# Side-chain swaps in a minibinder against a DUF433 protein

An arginine in a loop of the target, a bacterial DUF433 domain-containing protein, faces the third helix of an 84-residue minibinder. Elsewhere the site offers tyrosines, methionines and acidic side chains. Every structure and binding outcome here comes from computation, and none is a measurement.

Target sequence: MATAGEADLSRITVVPGQRSGQPCIRGLRVTVWDVLDMLASGMTEDEILRDYPYLEKADFPAVYAYASQTGRERILR

Starting binder: SKYMLKAAEEFLKLGEEFAPKVPKEDAEKALKEIRQFVEHVKKGKQSEKGFPFAIIDIKSIFLENFGEEAAKAFEKLVKELEAQ

In silico complex, binder last:
């Protein structure tokens, strides 16, 4: 399992007016939550890359690290 | 699939109906993205598993560039297509 030390959080972008300000991947319209929802629906990373060929394998650790950080922040509130 | 292509073409047709109602820059941005999606489907690159997530993205394009009325029209179109 990739760790937070391998994840490049700079891949996660927020663009005002894009996807309602949700965290997206490298300025693309794909959100962190879209990726997680696709995985939760049973799609594999490879299947996602097929649908979104402009995504990269390295994007997934960034998605996971972002989601983990966000979840910890929610708990500490 | 034949359903996904029909749906993508209907999304574009709807976008073209709203385009004259908003600033040209917003319309051109939205239509460019919808046309790219139509080509993606035509090339067989859109999976059936992933299609519901593509619909969410297209709805956001309608909302962001054409507004709430257009997003509601898009949702109605999706429901009509799913009923076929």
């Amino acid at each position: 399992m990739a760790t937070a030390g391998e994840a490049d959080l700079s891949r996660i972008t927020v663009v005002p007016g894009q996807r309602s300000g949700q965290p997206c991947i490298r300025g693309l319209r794909v959100t962190v939550w879209d990726v997680l929802d696709m995985l939760a629906s049973g799609m594999t990373e490879d299947e996602i890359l097929r649908d979104y060929p402009y995504l990269e394998k390295a994007d997934f650790p960034a998605v996971y690290a972002y989601a983990s950080q966000t979840g910890r922040e929610r708990i500490l509130r | 699939s034949k359903y996904m292509l029909k749906a993508a073409e209907e999304f574009l047709k709807l976008g073209e109906e709203f385009a004259p109602k908003v600033p040209k820059e917003d319309a051109e941005k939205a239509l460019k993205e919808i046309r790219q999606f139509v080509e993606h489907v035509k090339k067989g690159k859109q999976s059936e598993k992933g299609f519901p997530f593509a619909i969410i993205d297209i709805k956001s394009i309608f909302l962001e560039n054409f507004g709430e009325e257009a997003a509601k029209a898009f949702e109605k179109l999706v429901k009509e297509l799913e009923a076929q």

Each mutant is made from, and compared with, the best design so far, called the parent. Swaps are always in the binder.

1. What follows from E33I+A54G, when binder E33 only grazes target R29 and binder A54 only grazes target Y52? Predicted affinity decreases sharply. The mutant cannot be placed reliably on the target, and the effects of the two swaps cannot be separated.

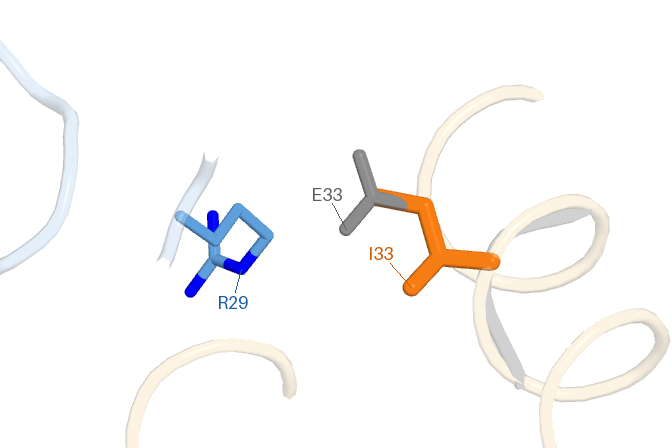
E33I near target R29, overlaid on the parent's pose, with the old side chain gray, the new one orange and the target blue. Each close-up shows one of several predicted models, with close polar atoms joined by dashes; a bond that most other predictions lack is treated as absent in the text.

2. Binder F53, in helix 3, rests against target D37, M38 and S41. How does F53Q fare? It comes out behind in the prediction. Glutamine keeps M38 and hydrogen-bonds to target D34, but binder D57 loses its salt bridges to target R19 and R29 and sits near the like-charged D34. The ring probably suits this patch better and helps position the helix.

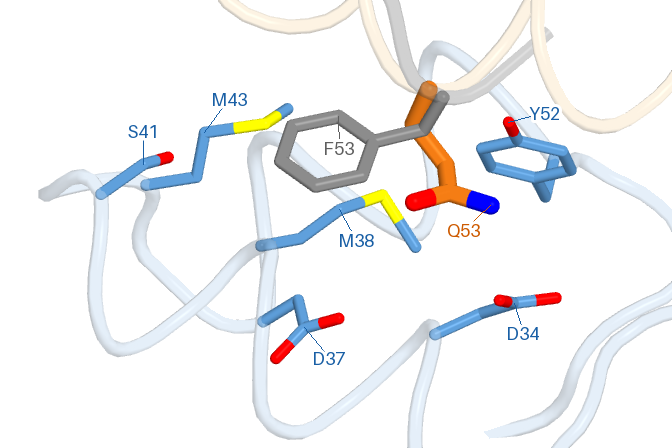
F53Q with target D34, D37, M38 and S41.

3. What does A54F do to the slight contact between helix 3 and target Y52? The modelled interface deteriorates badly. Despite its size, phenylalanine still only brushes Y52. The contacts do not explain the loss, though there may be too little room for a ring.

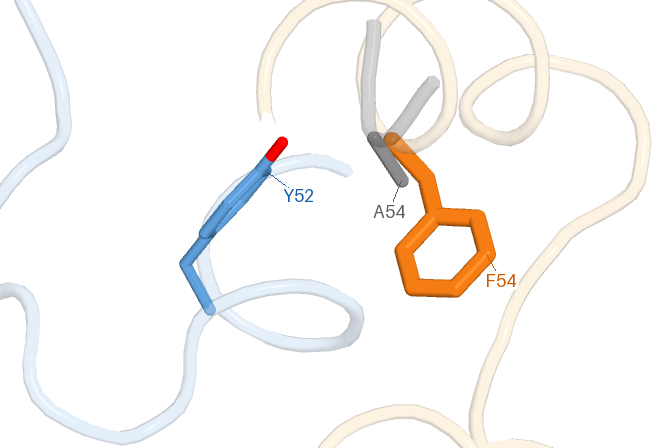
A54F beside target Y52.

4. Binder F37, in helix 2, has no steady partner, and loop residue Q46 hardly reaches target D51. What comes of F37Y+Q46M? Predicted affinity increases greatly, and this mutant becomes the parent. M46 lies against target D51 and Y52, while Y37 skims target Y52 and Y54. The backbones of binder G50 and A54 gain hydrogen bonds to Y52, although F53 leaves target S41. A closer fit around Y52 is the likely benefit of the pair.

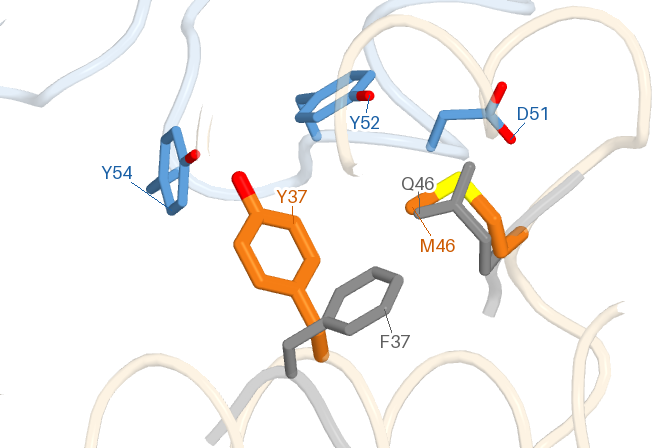
F37Y+Q46M with target D51, Y52 and Y54.

5. In helix 2, binder H40 hydrogen-bonds to the backbone of target D51 and touches target P53. Does H40Q matter? The mutant is superior by the score and is the new parent. Glutamine keeps the backbone bond and gives up P53, so the contacts offer no clear reason for the gain.

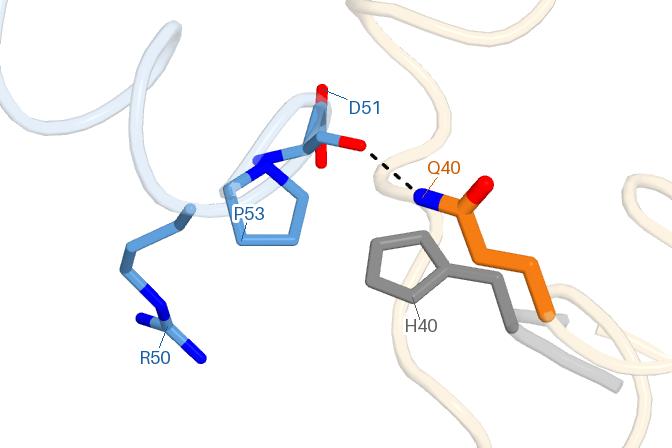
H40Q with target R50, D51 and P53.

6. What happens with E33D+Q40H, which shortens the acid grazing target R29 and replaces the glutamine bonded to target D51? The prediction is about level, and the parent stays. D33 remains marginal, while H40 bonds to the backbones of target R50 and D51 and touches P53. Histidine thus seems workable, at least alongside D33, which tempers the previous result.

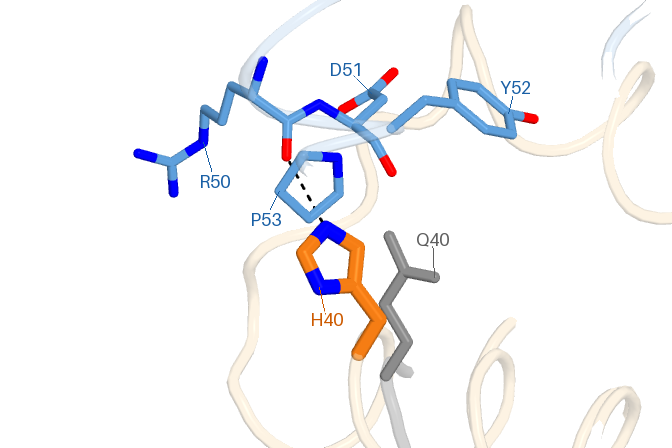
Q40H with target R50, D51, Y52 and P53.

7. Binder Q36, in helix 2, makes no lasting contact, while D57, in helix 3, forms salt bridges with target R19 and R29. Where does Q36K+D57L land? It comes out ahead in the prediction and is carried forward. L57 nestles against target R29, V30 and Y52, binder E33 gains a salt bridge to R29, and binder Y37 settles on Y52. Nonpolar packing and a new partner for R29 may outweigh the lost bridges. K36 has no steady contact, but its share is not isolated.

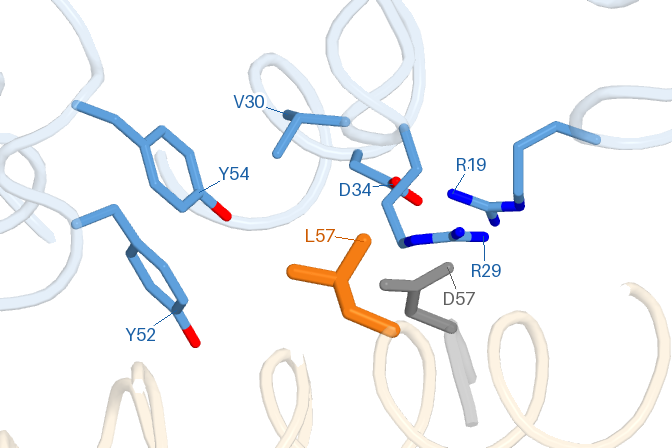
D57L among target R19, R29, V30 and Y52.

8. Binder loop residue K45 lightly touches target R50 and D51. What is the effect of K45F? Predicted affinity is essentially unchanged, and the swap is not kept. The ring's contact is just as faint, suggesting a position on the fringe of the interface.

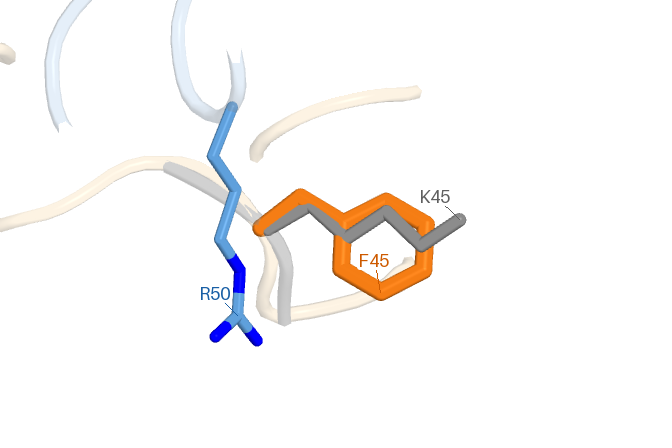
K45F near target R50.

9. Binder Y37 now lies against target Y52 and Y54 and hydrogen-bonds to Y54, while K45 remains peripheral. How does Y37F+K45H compare? It is predicted to be tolerated, without displacing the parent. F37 has no steady contact, H45 only skims target R50 and D51, and binder Q40 loses its contacts with target R50 and P53. The hydroxyl appears dispensable here, hinting that Q46M matters more in mutant 4.

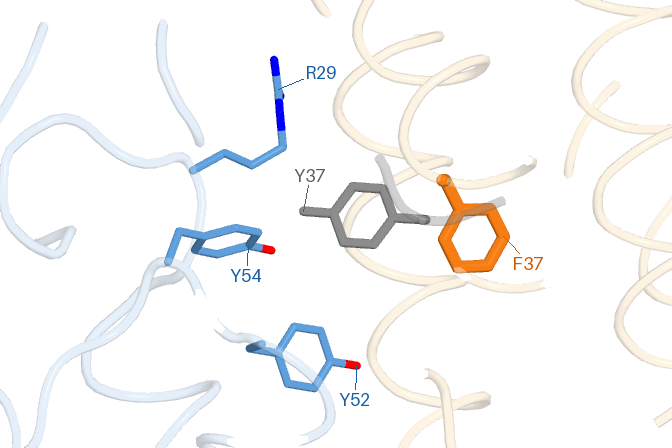
Y37F with target R29, Y52 and Y54.

10. What of K49H, at a binder loop lysine that leans on target M43 and forms a salt bridge with target E47? The score barely moves, so the lysine stays. Histidine hydrogen-bonds to target S41 and contacts G42 and M43, while binder K36 reaches target Y54. These contacts plausibly offset the missing bridge.

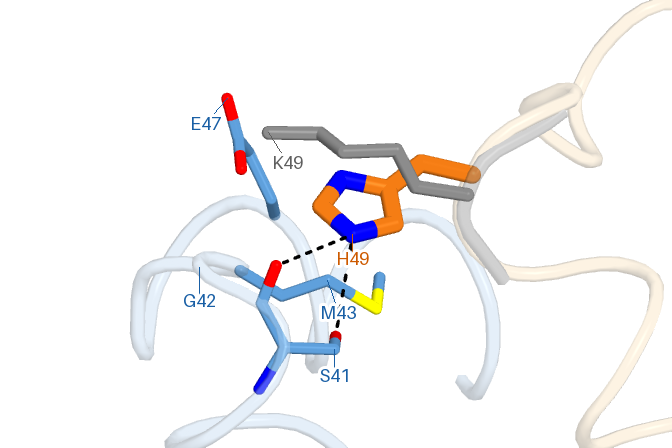
K49H with target S41, G42, M43 and E47.

11. Binder E64, in helix 3, touches target Q18, hydrogen-bonds to the backbone of R19 and pairs with the charge of R29. What results from K45Y+E64L, which also changes the fringe lysine? The pair is predicted to be severely damaging. No dependable binding pose emerges. Since position 45 accepts other rings, suspicion falls on leucine, which cannot make glutamate's polar bonds.

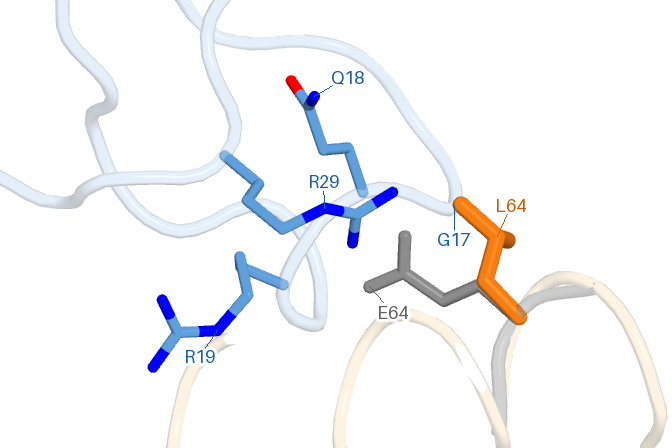
E64L overlaid on the parent's pose, with target G17, Q18, R19 and R29.

12. Binder M46 contacts target D51 and Y52, and binder A54 both touches Y52 and bonds to it through the backbone. How does the interface respond to M46I+A54I? In the model it deteriorates greatly. I54 still touches Y52, but I46 keeps only D51, and binder Y37 loses its packing against Y52 and its bond to target Y54. Either branched side chain could be spoiling the fit around Y52.

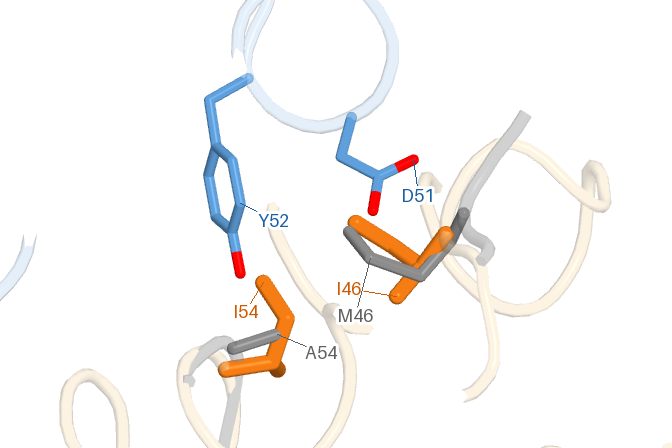
M46I+A54I with target D51 and Y52.

13. Binder I61, in helix 3, sits against target R29. Does I61L make a difference? Mutant and parent finish about even in the prediction, and the parent is retained. Leucine also rests on R29, although binder E33 loses its salt bridge and Y37 its packing against the target tyrosines. Either isomer seems able to cover the arginine.

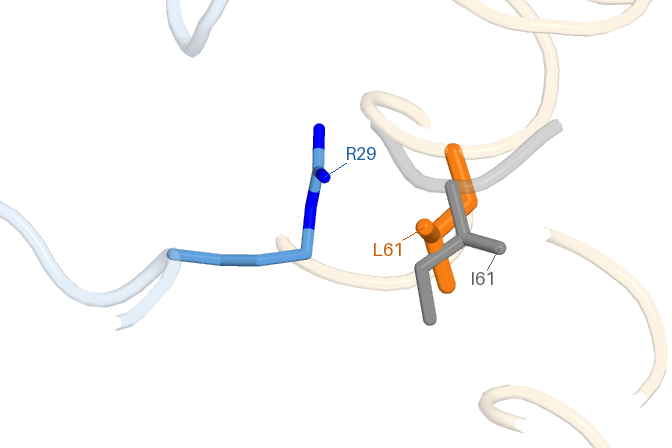
I61L beside target R29.

14. What does E33D do alone, now that binder E33 lies against target R29 and forms a salt bridge with it? Predicted affinity decreases. Aspartate scarcely touches R29, probably because it is one carbon shorter. This fits mutant 6, whose parent has no such bridge to lose.

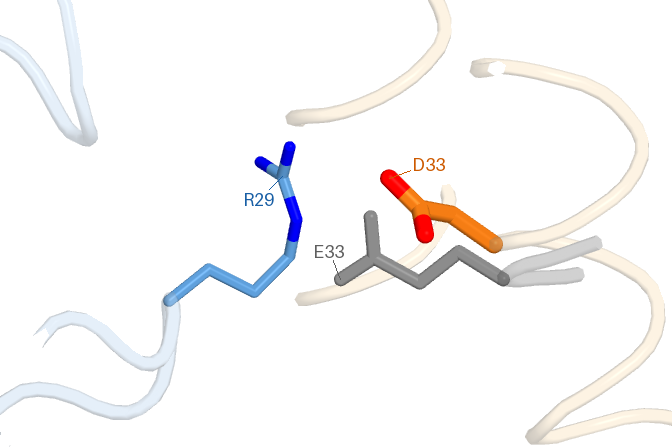
E33D beside target R29.

15. E64R reverses the charge of the binder glutamate that meets target Q18, R19 and R29. What is the result? The mutant is far inferior by the score. Its position on the target is uncertain. Repulsion from the target arginines is a likely factor, along with loss of the carboxylate's bonds, as suspected for E64L.

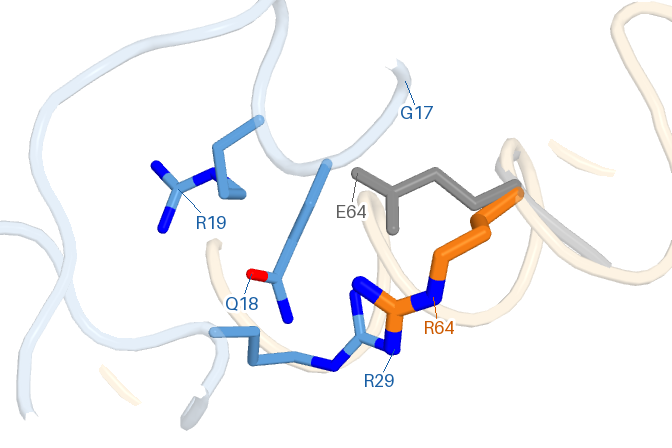
E64R overlaid on the parent's pose, with target G17, Q18, R19 and R29.

16. Binder loop residue S47 hydrogen-bonds to target D51 through both backbone and side chain. How does S47H turn out? It falls far behind in the prediction. No convincing complex forms, perhaps because a bulky ring cannot reproduce serine's close grip on the aspartate.

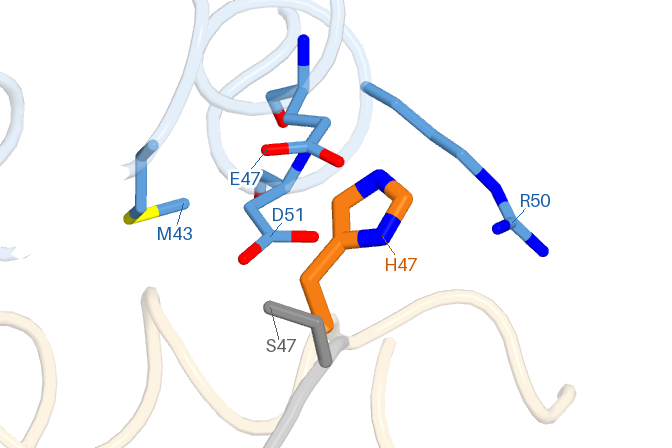
S47H overlaid on the parent's pose, with target M43, E47, R50 and D51.

17. In helix 3, binder L57 contacts target R29, V30 and Y52, and binder S60 hydrogen-bonds to R29. What does L57W+S60E bring? Predicted affinity decreases steeply. The model finds no trustworthy pose. Glutamate might complement the arginine's charge, but both replacements are larger, and either could crowd the site.

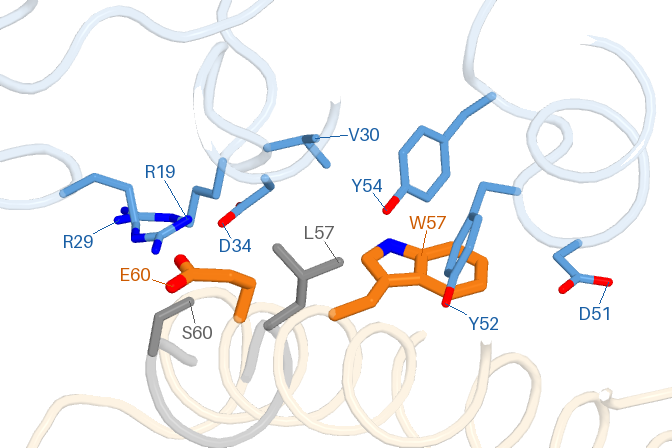
L57W+S60E with target R19, R29, V30 and Y52.

18. Y37F+E64V removes the binder hydroxyl bonded to target Y54 and the carboxylate bonded to target R19 and R29. Where does this leave the design? The swaps are predicted to be highly damaging. The mutant has no reliable placement. Because Y37F is tolerated in mutant 9, losing E64 is the likelier cause.

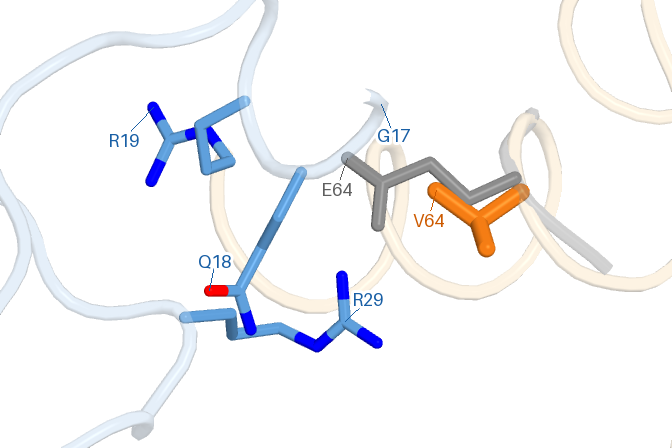
E64V overlaid on the parent's pose, with target G17, Q18, R19 and R29.

The best design overall is mutant 7, which carries Q36K+F37Y+H40Q+Q46M+D57L. It comes out far ahead of the start in the prediction, and its interface is modelled with confidence.

Final binder: SKYMLKAAEEFLKLGEEFAPKVPKEDAEKALKEIRKYVEQVKKGKMSEKGFPFAIILIKSIFLENFGEEAAKAFEKLVKELEAQ

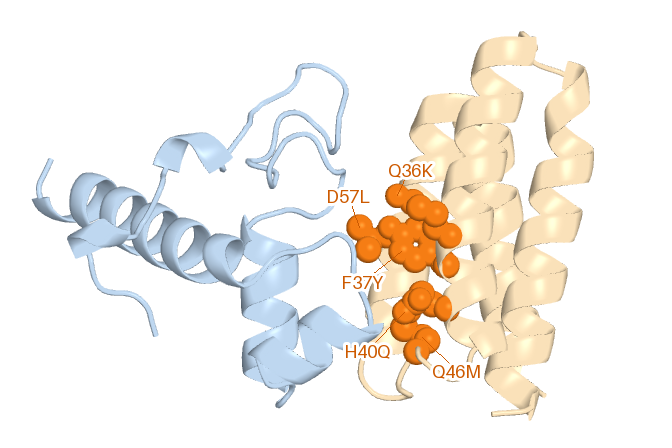
The final complex, with the target pale blue, the binder pale orange and side chains that differ from the start as orange spheres.

Around target R29, the predictions favor a mix of acidic and nonpolar side chains. Binder E64 has the strongest support, since every mutant replacing it falls far behind, and E33 is preferred to the shorter aspartate once its salt bridge forms. Leucine at binder position 57, isoleucine or leucine at 61 and a small, hydrogen-bonding serine at 60 complete the arginine's surroundings.

Around target D51 and Y52, the predictions favor a close fit: a flexible methionine at binder position 46, serine at 47, a small alanine at 54 and a hydrogen-bond donor such as glutamine at 40. Binder F53 supplies an aromatic face for the target helix bearing D37, M38 and S41. There is more freedom at binder positions 45 and 49, and either tyrosine or phenylalanine serves at 37.

The changes to avoid, on these predictions, are removing the acid at binder position 64, shortening it at 33, trading the ring at 53 for a polar amide, adding bulk at 47 or 54, and enlarging 57 and 60 together.